Designing a minibinder against an SRPBCC family protein

The surface that the binder covered was a largely hydrophobic helical stretch, dotted with arginines and flanked by loops, on an SRPBCC family protein from Hyphomonadaceae. All the structures here were models, and every outcome was predicted from them rather than measured.

The target sequence: MTQQAPLLLTRLTGTVARPIESVFDFVSDHENYQRWYPGVESVTALDDSPPGAIGKAYVEIIRMPGGRLQEIRIETVRSERPVLFVTEGDYAPLLPQMSFELAAAGPDETQITWTFRSRLASPIRRLMARLLFRPILKRQAVVAMANLTRCLEQAAG

The starting binder, 72 residues in three helices: NEKKKEYKKEIKALEKQYKFAKRAGLITPKQDKAMKKVLKELEQALKKGDVSKKSIERIVRRVEQADDDDDD

The two are predicted to dock like this:
């Protein structure tokens, strides 16, 4: 079961009017996540490693339906500045993997591919993610991508 | 046997997650129909004692194929 590729949940591609290094530095500083992803109450670093360092860990607090707060541990597992940033979370029902793939489209223009996957191995749990989490995450991802674009472009403005 | 116990736990967890999501208003009618079908097939497999890796994967593959036909 450990040989299965992570299950694709969402993938969005967009373009922002910012240099690639600026985009990378914003998204690889995972504390910024609370500024653009809907429902995230806070993201707080657990160690003094610099943003983008492999192994850097965070506590993410998400407001669940009904108002209950869920704590998730997030860890940076890949970071290849300025083109790739990957985190993984310990939220057992989903085991999320989030990635940013960046490409320069010009000196002040960056293409962003933002992807969520699930590291679940069980066929039944992967089915749950496909049928329950994927549709919810797709709706949230459209809003989140718009927010991210706005944050990136306003910061320069 | 050990896998059977684990699959039973996972099916129960799936049902719980489904009920929670439905009560929270997070499930569309299309998702609800798909989930009810899957849960029925999984429960039938449990009752027959046919809870092998192959039988579960067959159920999952069939649902995935139906979902692909109706994807979007």
């Amino acid at each position: 079961m450990t040989q299965q590729a992570p299950l694709l949940l969402t993938r969005l591609t967009g373009t922002v009017a910012r240099p690639i290094e600026s985009v990378f530095d914003f998204v690889s500083d995972h504390e910024n996540y609370q500024r653009w992803y809907p429902g995230v109450e806070s993201v707080t670093a657990l160690d003094d490693s610099p943003p983008g360092a492999i192994g850097k860990a965070y506590v993410e607090i998400i407001r669940m339906p009904g108002g209950r707060l869920q704590e998730i541990r997030i860890e940076t597992v890949r970071s290849e500045r300025p083109v790739l940033f990957v985190t993984e979370g310990d939220y057992a029902p989903l085991l999320p993997q989030m990635s940013f793939e960046l490409a320069a489209a010009g000196p002040d223009e960056t293409q962003i591919t933002w992807t969520f996957r699930s590291r679940l191995a069980s066929p039944i749990r992967r089915l749950m993610a496909r049928l329950l989490f994927r549709p919810i995450l797709k709706r949230q991802a459209v809003v989140a991508m718009a927010n991210l674009t706005r944050c990136l472009e306003q910061a320069a403005g | 046997n050990e896998k059977k116990k684990e699959y039973k736990k996972e099916i129960k967890a799936l049902e719980k997650q489904y009920k929670f999501a439905k009560r929270a208003g997070l499930i569309t009618p299309k998702q609800d129909k798909a989930m009810k079908k899957v849960l029925k097939e999984l429960e039938q497999a449990l009752k027959k004692g046919d809870v092998s890796k192959k039988s579960i994967e067959r159920i999952v593959r069939r649902v995935e194929q139906a979902d692909d036909d109706d994807d979007d």

The binder's first helix lay along the target's Ile124 and Met128, its second met Leu127, Leu131 and Leu132, and its third brought acidic side chains to Arg130. Each round edited the running best and was compared with it.

We began with Tyr7Trp + Glu10Ile, and the binder appeared to underperform the running best by far. In the first helix, Tyr7 had rested on the target's Ile124, while Glu10 had hydrogen-bonded to Ser122 and formed a salt bridge with Arg125. The variant could not be placed reliably. Isoleucine can form neither bond, though the bulkier tryptophan may also have contributed.

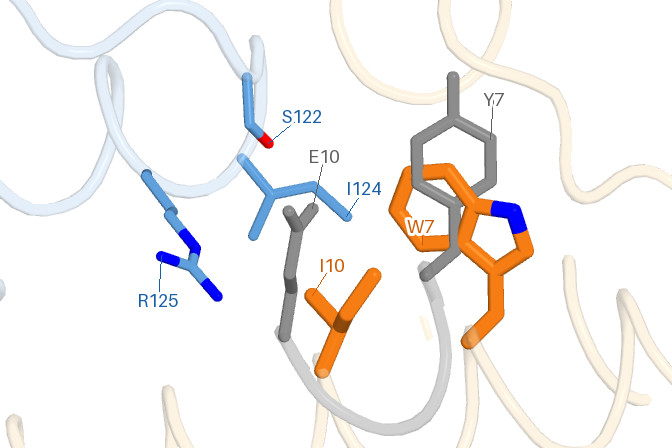
Tyr7Trp + Glu10Ile laid onto the earlier pose near Ser122, Ile124 and Arg125, with old side chains gray, new ones orange and target residues blue. Dashes in these pictures mark polar contacts in a single prediction; only those that persist from model to model count as bonds in the text.

For Phe20Ile, the predicted outcome was essentially no change. Phe20, further along the first helix, had touched the target's Pro65, and the smaller isoleucine found no lasting partner. That contact seemed dispensable.

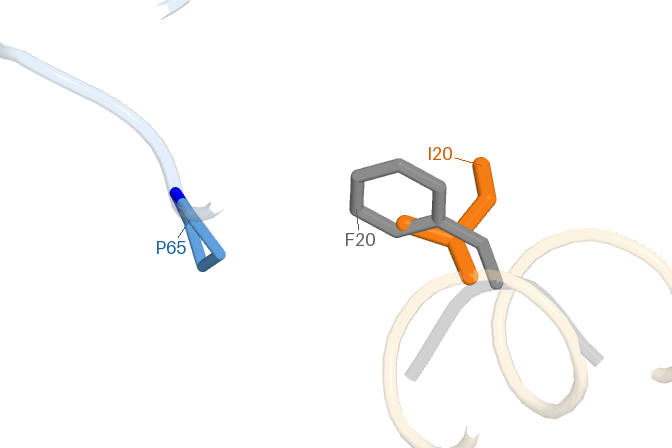
Phe20Ile beside the target's Pro65.

Our calculations indicated that Gln31Arg + Gln65Arg was about neutral toward complex formation. In the second helix, arginine preserved Gln31's hydrogen bond to the backbone of the target's Leu131, as either side chain can donate one. Binder position 65 stayed out of contact. The pose shifted, trading some peripheral contacts for others.

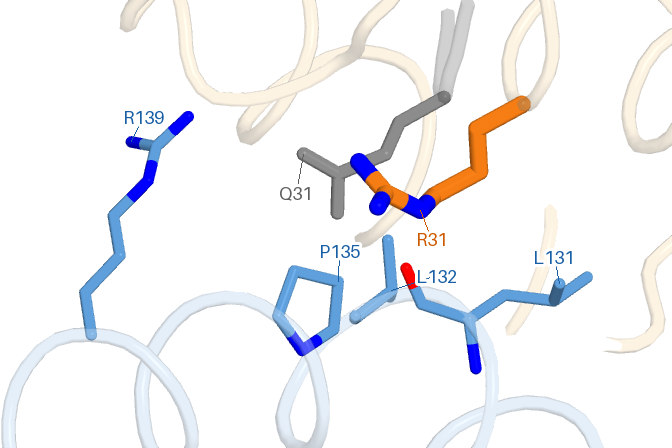
Gln31Arg with the target's Leu131, Leu132, Pro135 and Arg139.

Ala24Ile was expected to leave binding much as it was. Late in the first helix, alanine had only grazed the target's Pro65, and isoleucine settled against it. But the binder's Phe20 lost that same proline, and Leu26 lost its backbone hydrogen bond to Arg139, perhaps cancelling any gain.

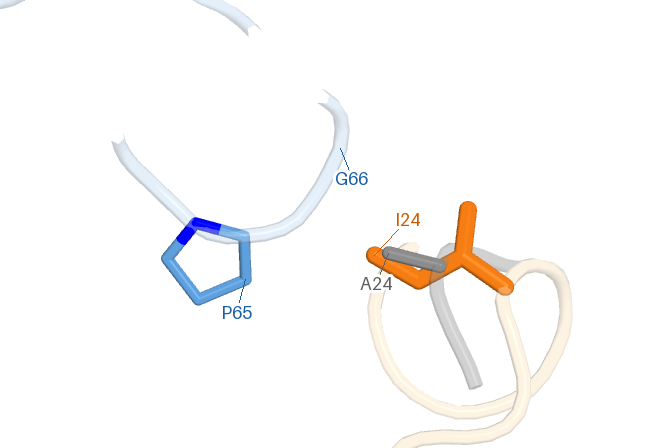
Ala24Ile near the target's Pro65 and Gly66.

With Glu10Met, the model suggested, the binder should bind far less avidly than the running best. Again no dependable placement emerged, this time from a lone edit. Methionine has similar reach to glutamate but no charge, so the carboxylate facing the target's Ser122 and Arg125 was probably what mattered.

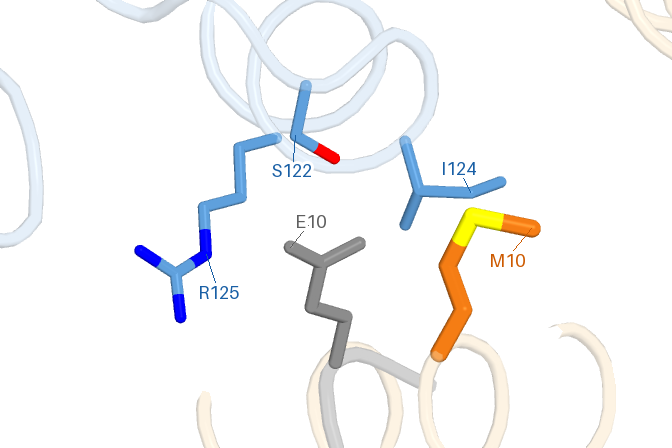
Glu10Met with the target's Ser122, Ile124 and Arg125.

There was reason to expect that Val38Pro made binding neither stronger nor weaker. This second-helix position exchanged contact with the target's Leu127 for Leu131, and a few contacts elsewhere fell away. Proline usually disturbs a helix, and the contacts did not explain why it was tolerated.

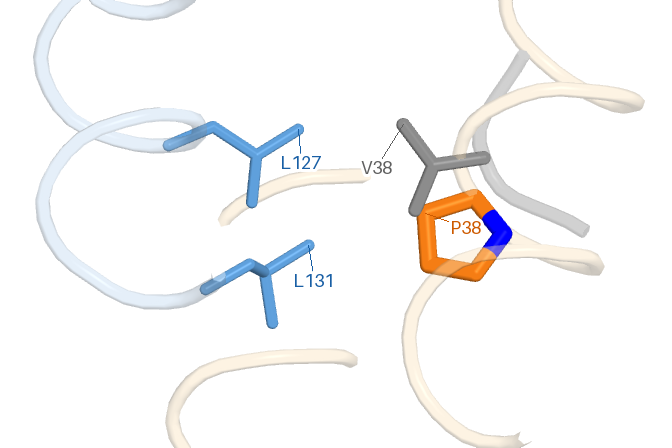
Val38Pro near the target's Leu127 and Leu131.

With Ala13Phe in place, the binder appeared to outbind the running best. Alanine in the first helix had reached nothing consistently, whereas the ring lay against the target's Pro93, Arg125 and Met128. It plausibly covered unused surface between loop and helix, and the binder's Gln17 now reached Pro93 too. The edit was carried forward.

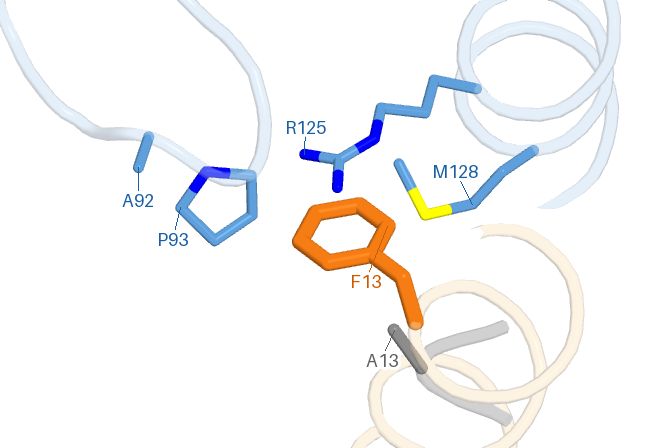
Ala13Phe among the target's Ala92, Pro93, Arg125 and Met128.

The computed outcome of Phe20Met + Leu42Ile was a loss. Phe20 had by now moved onto the target's Met64, but methionine only brushed Arg68. In the second helix, Leu42 had met the target's Ile124, while isoleucine scarcely reached Leu127. Both positions gave up hydrophobic contact, and either could have been responsible.

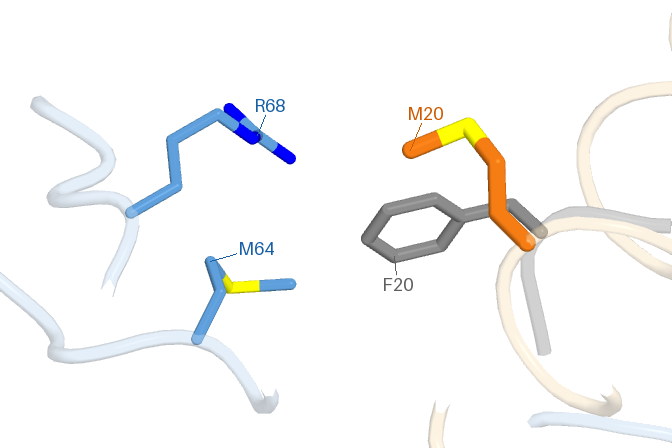
Phe20Met near the target's Met64 and Arg68.

Calculations indicated that Asp67His neither favored nor disfavored the complex. In this model, the third-helix aspartate had been only loosely near the target's Arg130 and Arg134, and histidine leaned on Leu131 instead. This acid seemed much less important than the one at position 10.

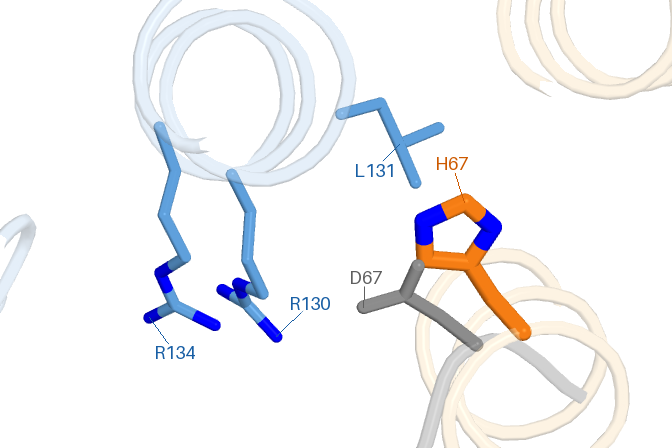
Asp67His with the target's Arg130, Leu131 and Arg134.

Glu10Asp was expected to improve binding. Aspartate kept the hydrogen bond to the target's Ser122, the salt bridge with Arg125 and the contact with Ile124, while the binder's Ile11 regained its touch on Ile124. The shorter acid may have held the same bonds with less flexibility, though the contacts alone could not establish that. This became the running best.

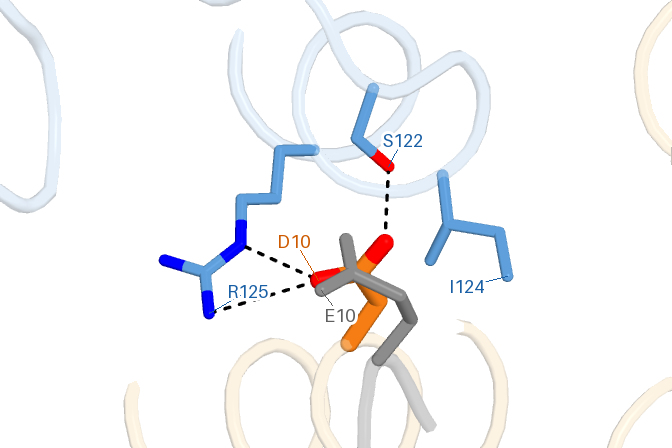
Glu10Asp with the target's Ser122, Ile124 and Arg125.

The binder with Leu14Asn + Gln31Leu was predicted to bind far less avidly than the running best. Asparagine stayed against the target's Ile124 and Met128, even adding a backbone hydrogen bond, but it put a polar group on a greasy patch. Leucine at 31 still touched Leu131 but could not make glutamine's hydrogen bonds to the backbone of Leu131 and Leu132. The binder's Phe13 also lost Met128. Either mismatch might have been costly.

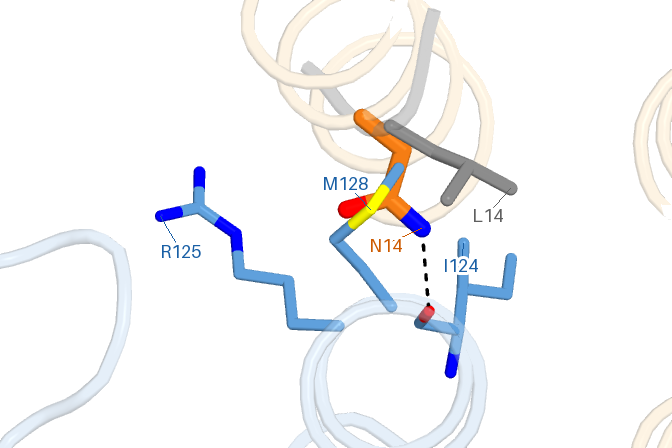
Leu14Asn near the target's Ile124, Arg125 and Met128.

There was reason to expect that Ala21Phe + Ala34Leu made binding stronger. In the first helix, Ala21 had touched just the target's Leu132, and phenylalanine extended to Phe133 and Ile136. In the second, leucine reached Leu131 where alanine had been out of contact. Both added hydrophobic bulk against hydrophobic surface, so the credit could not be divided, and both were kept.

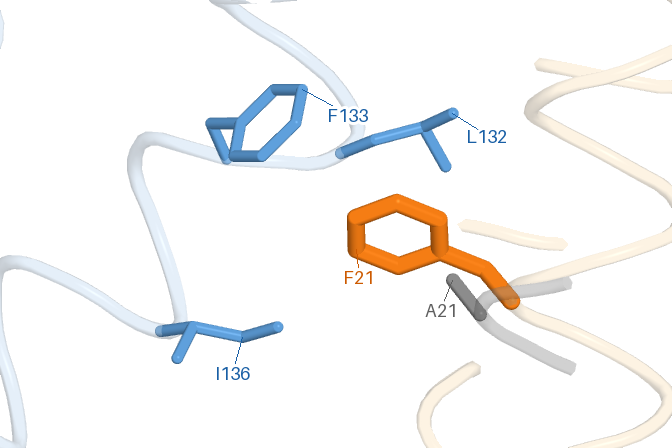
Ala21Phe against the target's Leu132, Phe133 and Ile136.

With Phe13Met + Leu14Gln, the binder appeared to fall far short of the running best. Methionine touched the target's Ala92 and Pro93 but gave up the ring's contacts with Arg125 and Met128. Glutamine kept Met128 and let go of Ile124. Another polar residue at 14 had accompanied a large loss, although removing the ring could also have explained it.

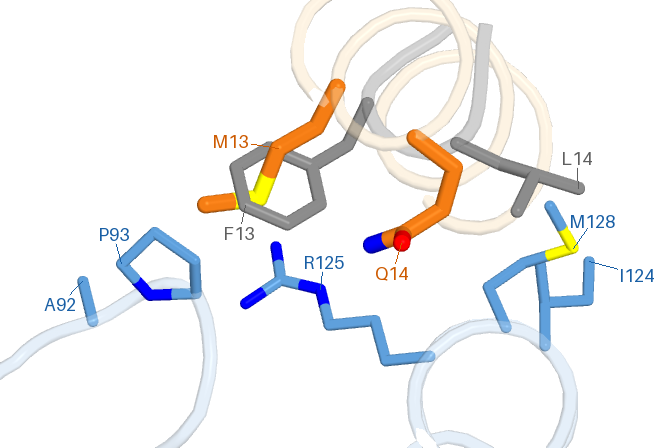
Phe13Met + Leu14Gln near the target's Ala92, Pro93, Ile124, Arg125 and Met128.

The predicted outcome of Leu14Met + Leu42Phe was an improvement. Methionine preserved leucine's contacts with the target's Ile124 and Met128 and kept the position nonpolar. Phenylalanine at 42 retained Ile124 and added Leu127. Fuller coverage of the target's helix was a plausible reason, though neither edit was tested alone. The pair was carried forward.

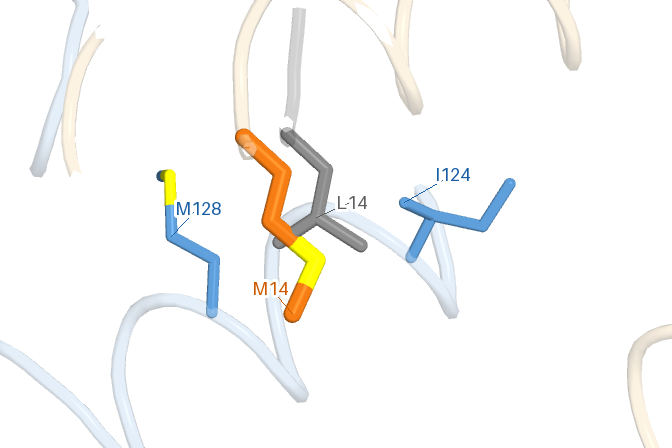
Leu14Met beside the target's Ile124 and Met128.

Our calculations indicated that Gln17Gly + Ile56His strongly disfavored complex formation. Gln17 had lain against the target's Pro93 and Met128, and glycine left that spot almost empty, possibly loosening the first helix as well. In the third helix, histidine kept isoleucine's contact with Ile124 and added Pro123, but brought polarity to a hydrophobic site. Their effects could not be separated.

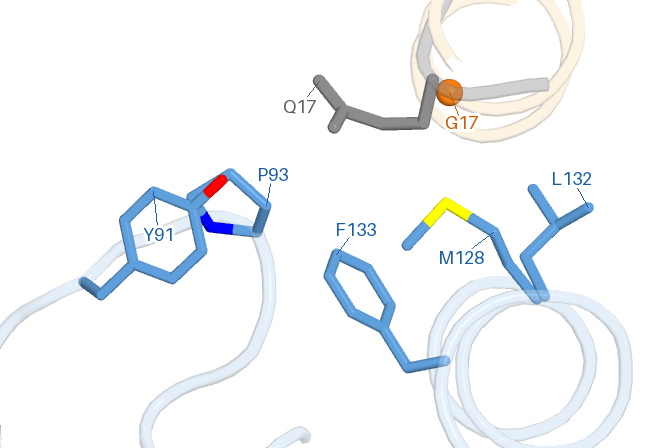
Gln17Gly near the target's Tyr91, Pro93, Met128, Leu132 and Phe133.

Ala24Asn was expected to leave binding about as it stood. Asparagine touched the target's Pro65, as alanine now did, while a few contacts elsewhere changed. With isoleucine also tolerated, this edge position seemed indifferent to polarity.

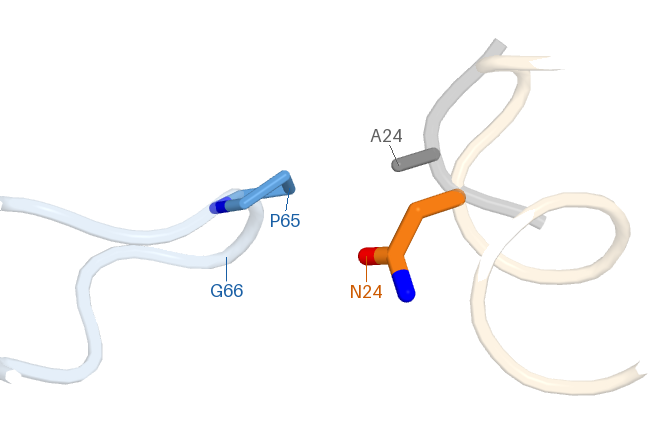
Ala24Asn near the target's Pro65 and Gly66.

The binder with Lys47Glu was predicted to bind about as avidly as the running best. Neither side chain at this second-helix position engaged the target, which presumably explained why reversing the charge mattered so little.

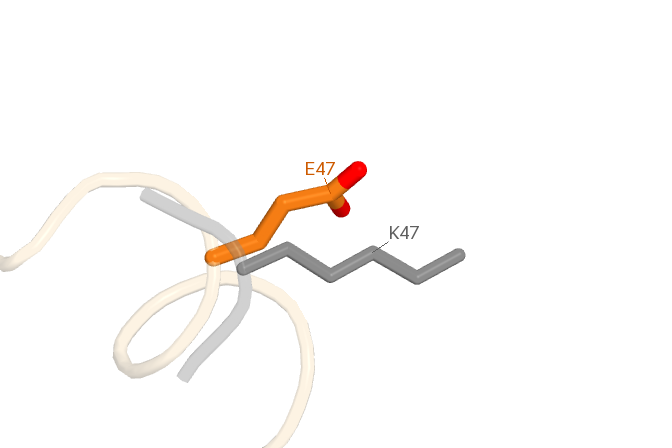
Lys47Glu, with no target residue close enough to draw.

The best design overall therefore carried Glu10Asp + Ala13Phe + Leu14Met + Ala21Phe + Ala34Leu + Leu42Phe. It was predicted to bind far better than the starting design, and its interface was modelled with confidence.

The final sequence: NEKKKEYKKDIKFMEKQYKFFKRAGLITPKQDKLMKKVLKEFEQALKKGDVSKKSIERIVRRVEQADDDDDD

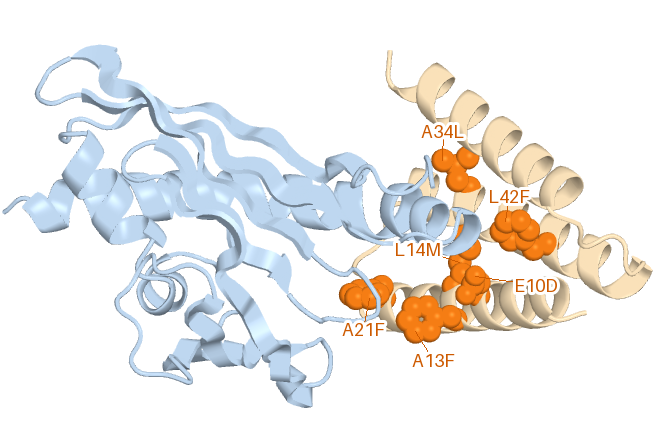
The final complex, with the target pale blue, the binder pale orange and the side chains that differ from the start as orange spheres.

So what did this target want? The predictions favored a short acid at binder position 10, facing the target's Ser122 and Arg125, and an aromatic ring at 13, against Pro93, Arg125 and Met128. Each of those had support from a lone edit. On the evidence of paired edits, they also favored large hydrophobic side chains along the target's helix: methionine at 14 over Ile124 and Met128, phenylalanine at 21 by Leu132, Phe133 and Ile136, leucine at 34 on Leu131, and phenylalanine at 42 on Ile124 and Leu127. Glutamine at 17 and a hydrogen-bond donor at 31 looked worth keeping.

The clearest thing to avoid was a nonpolar residue at 10. Polar residues at 14 or 56, glycine at 17 and leucine at 31 also accompanied large predicted losses, though always alongside another edit. Positions 24, 47, 65 and 67 tolerated the changes tried, but offered no predicted gain.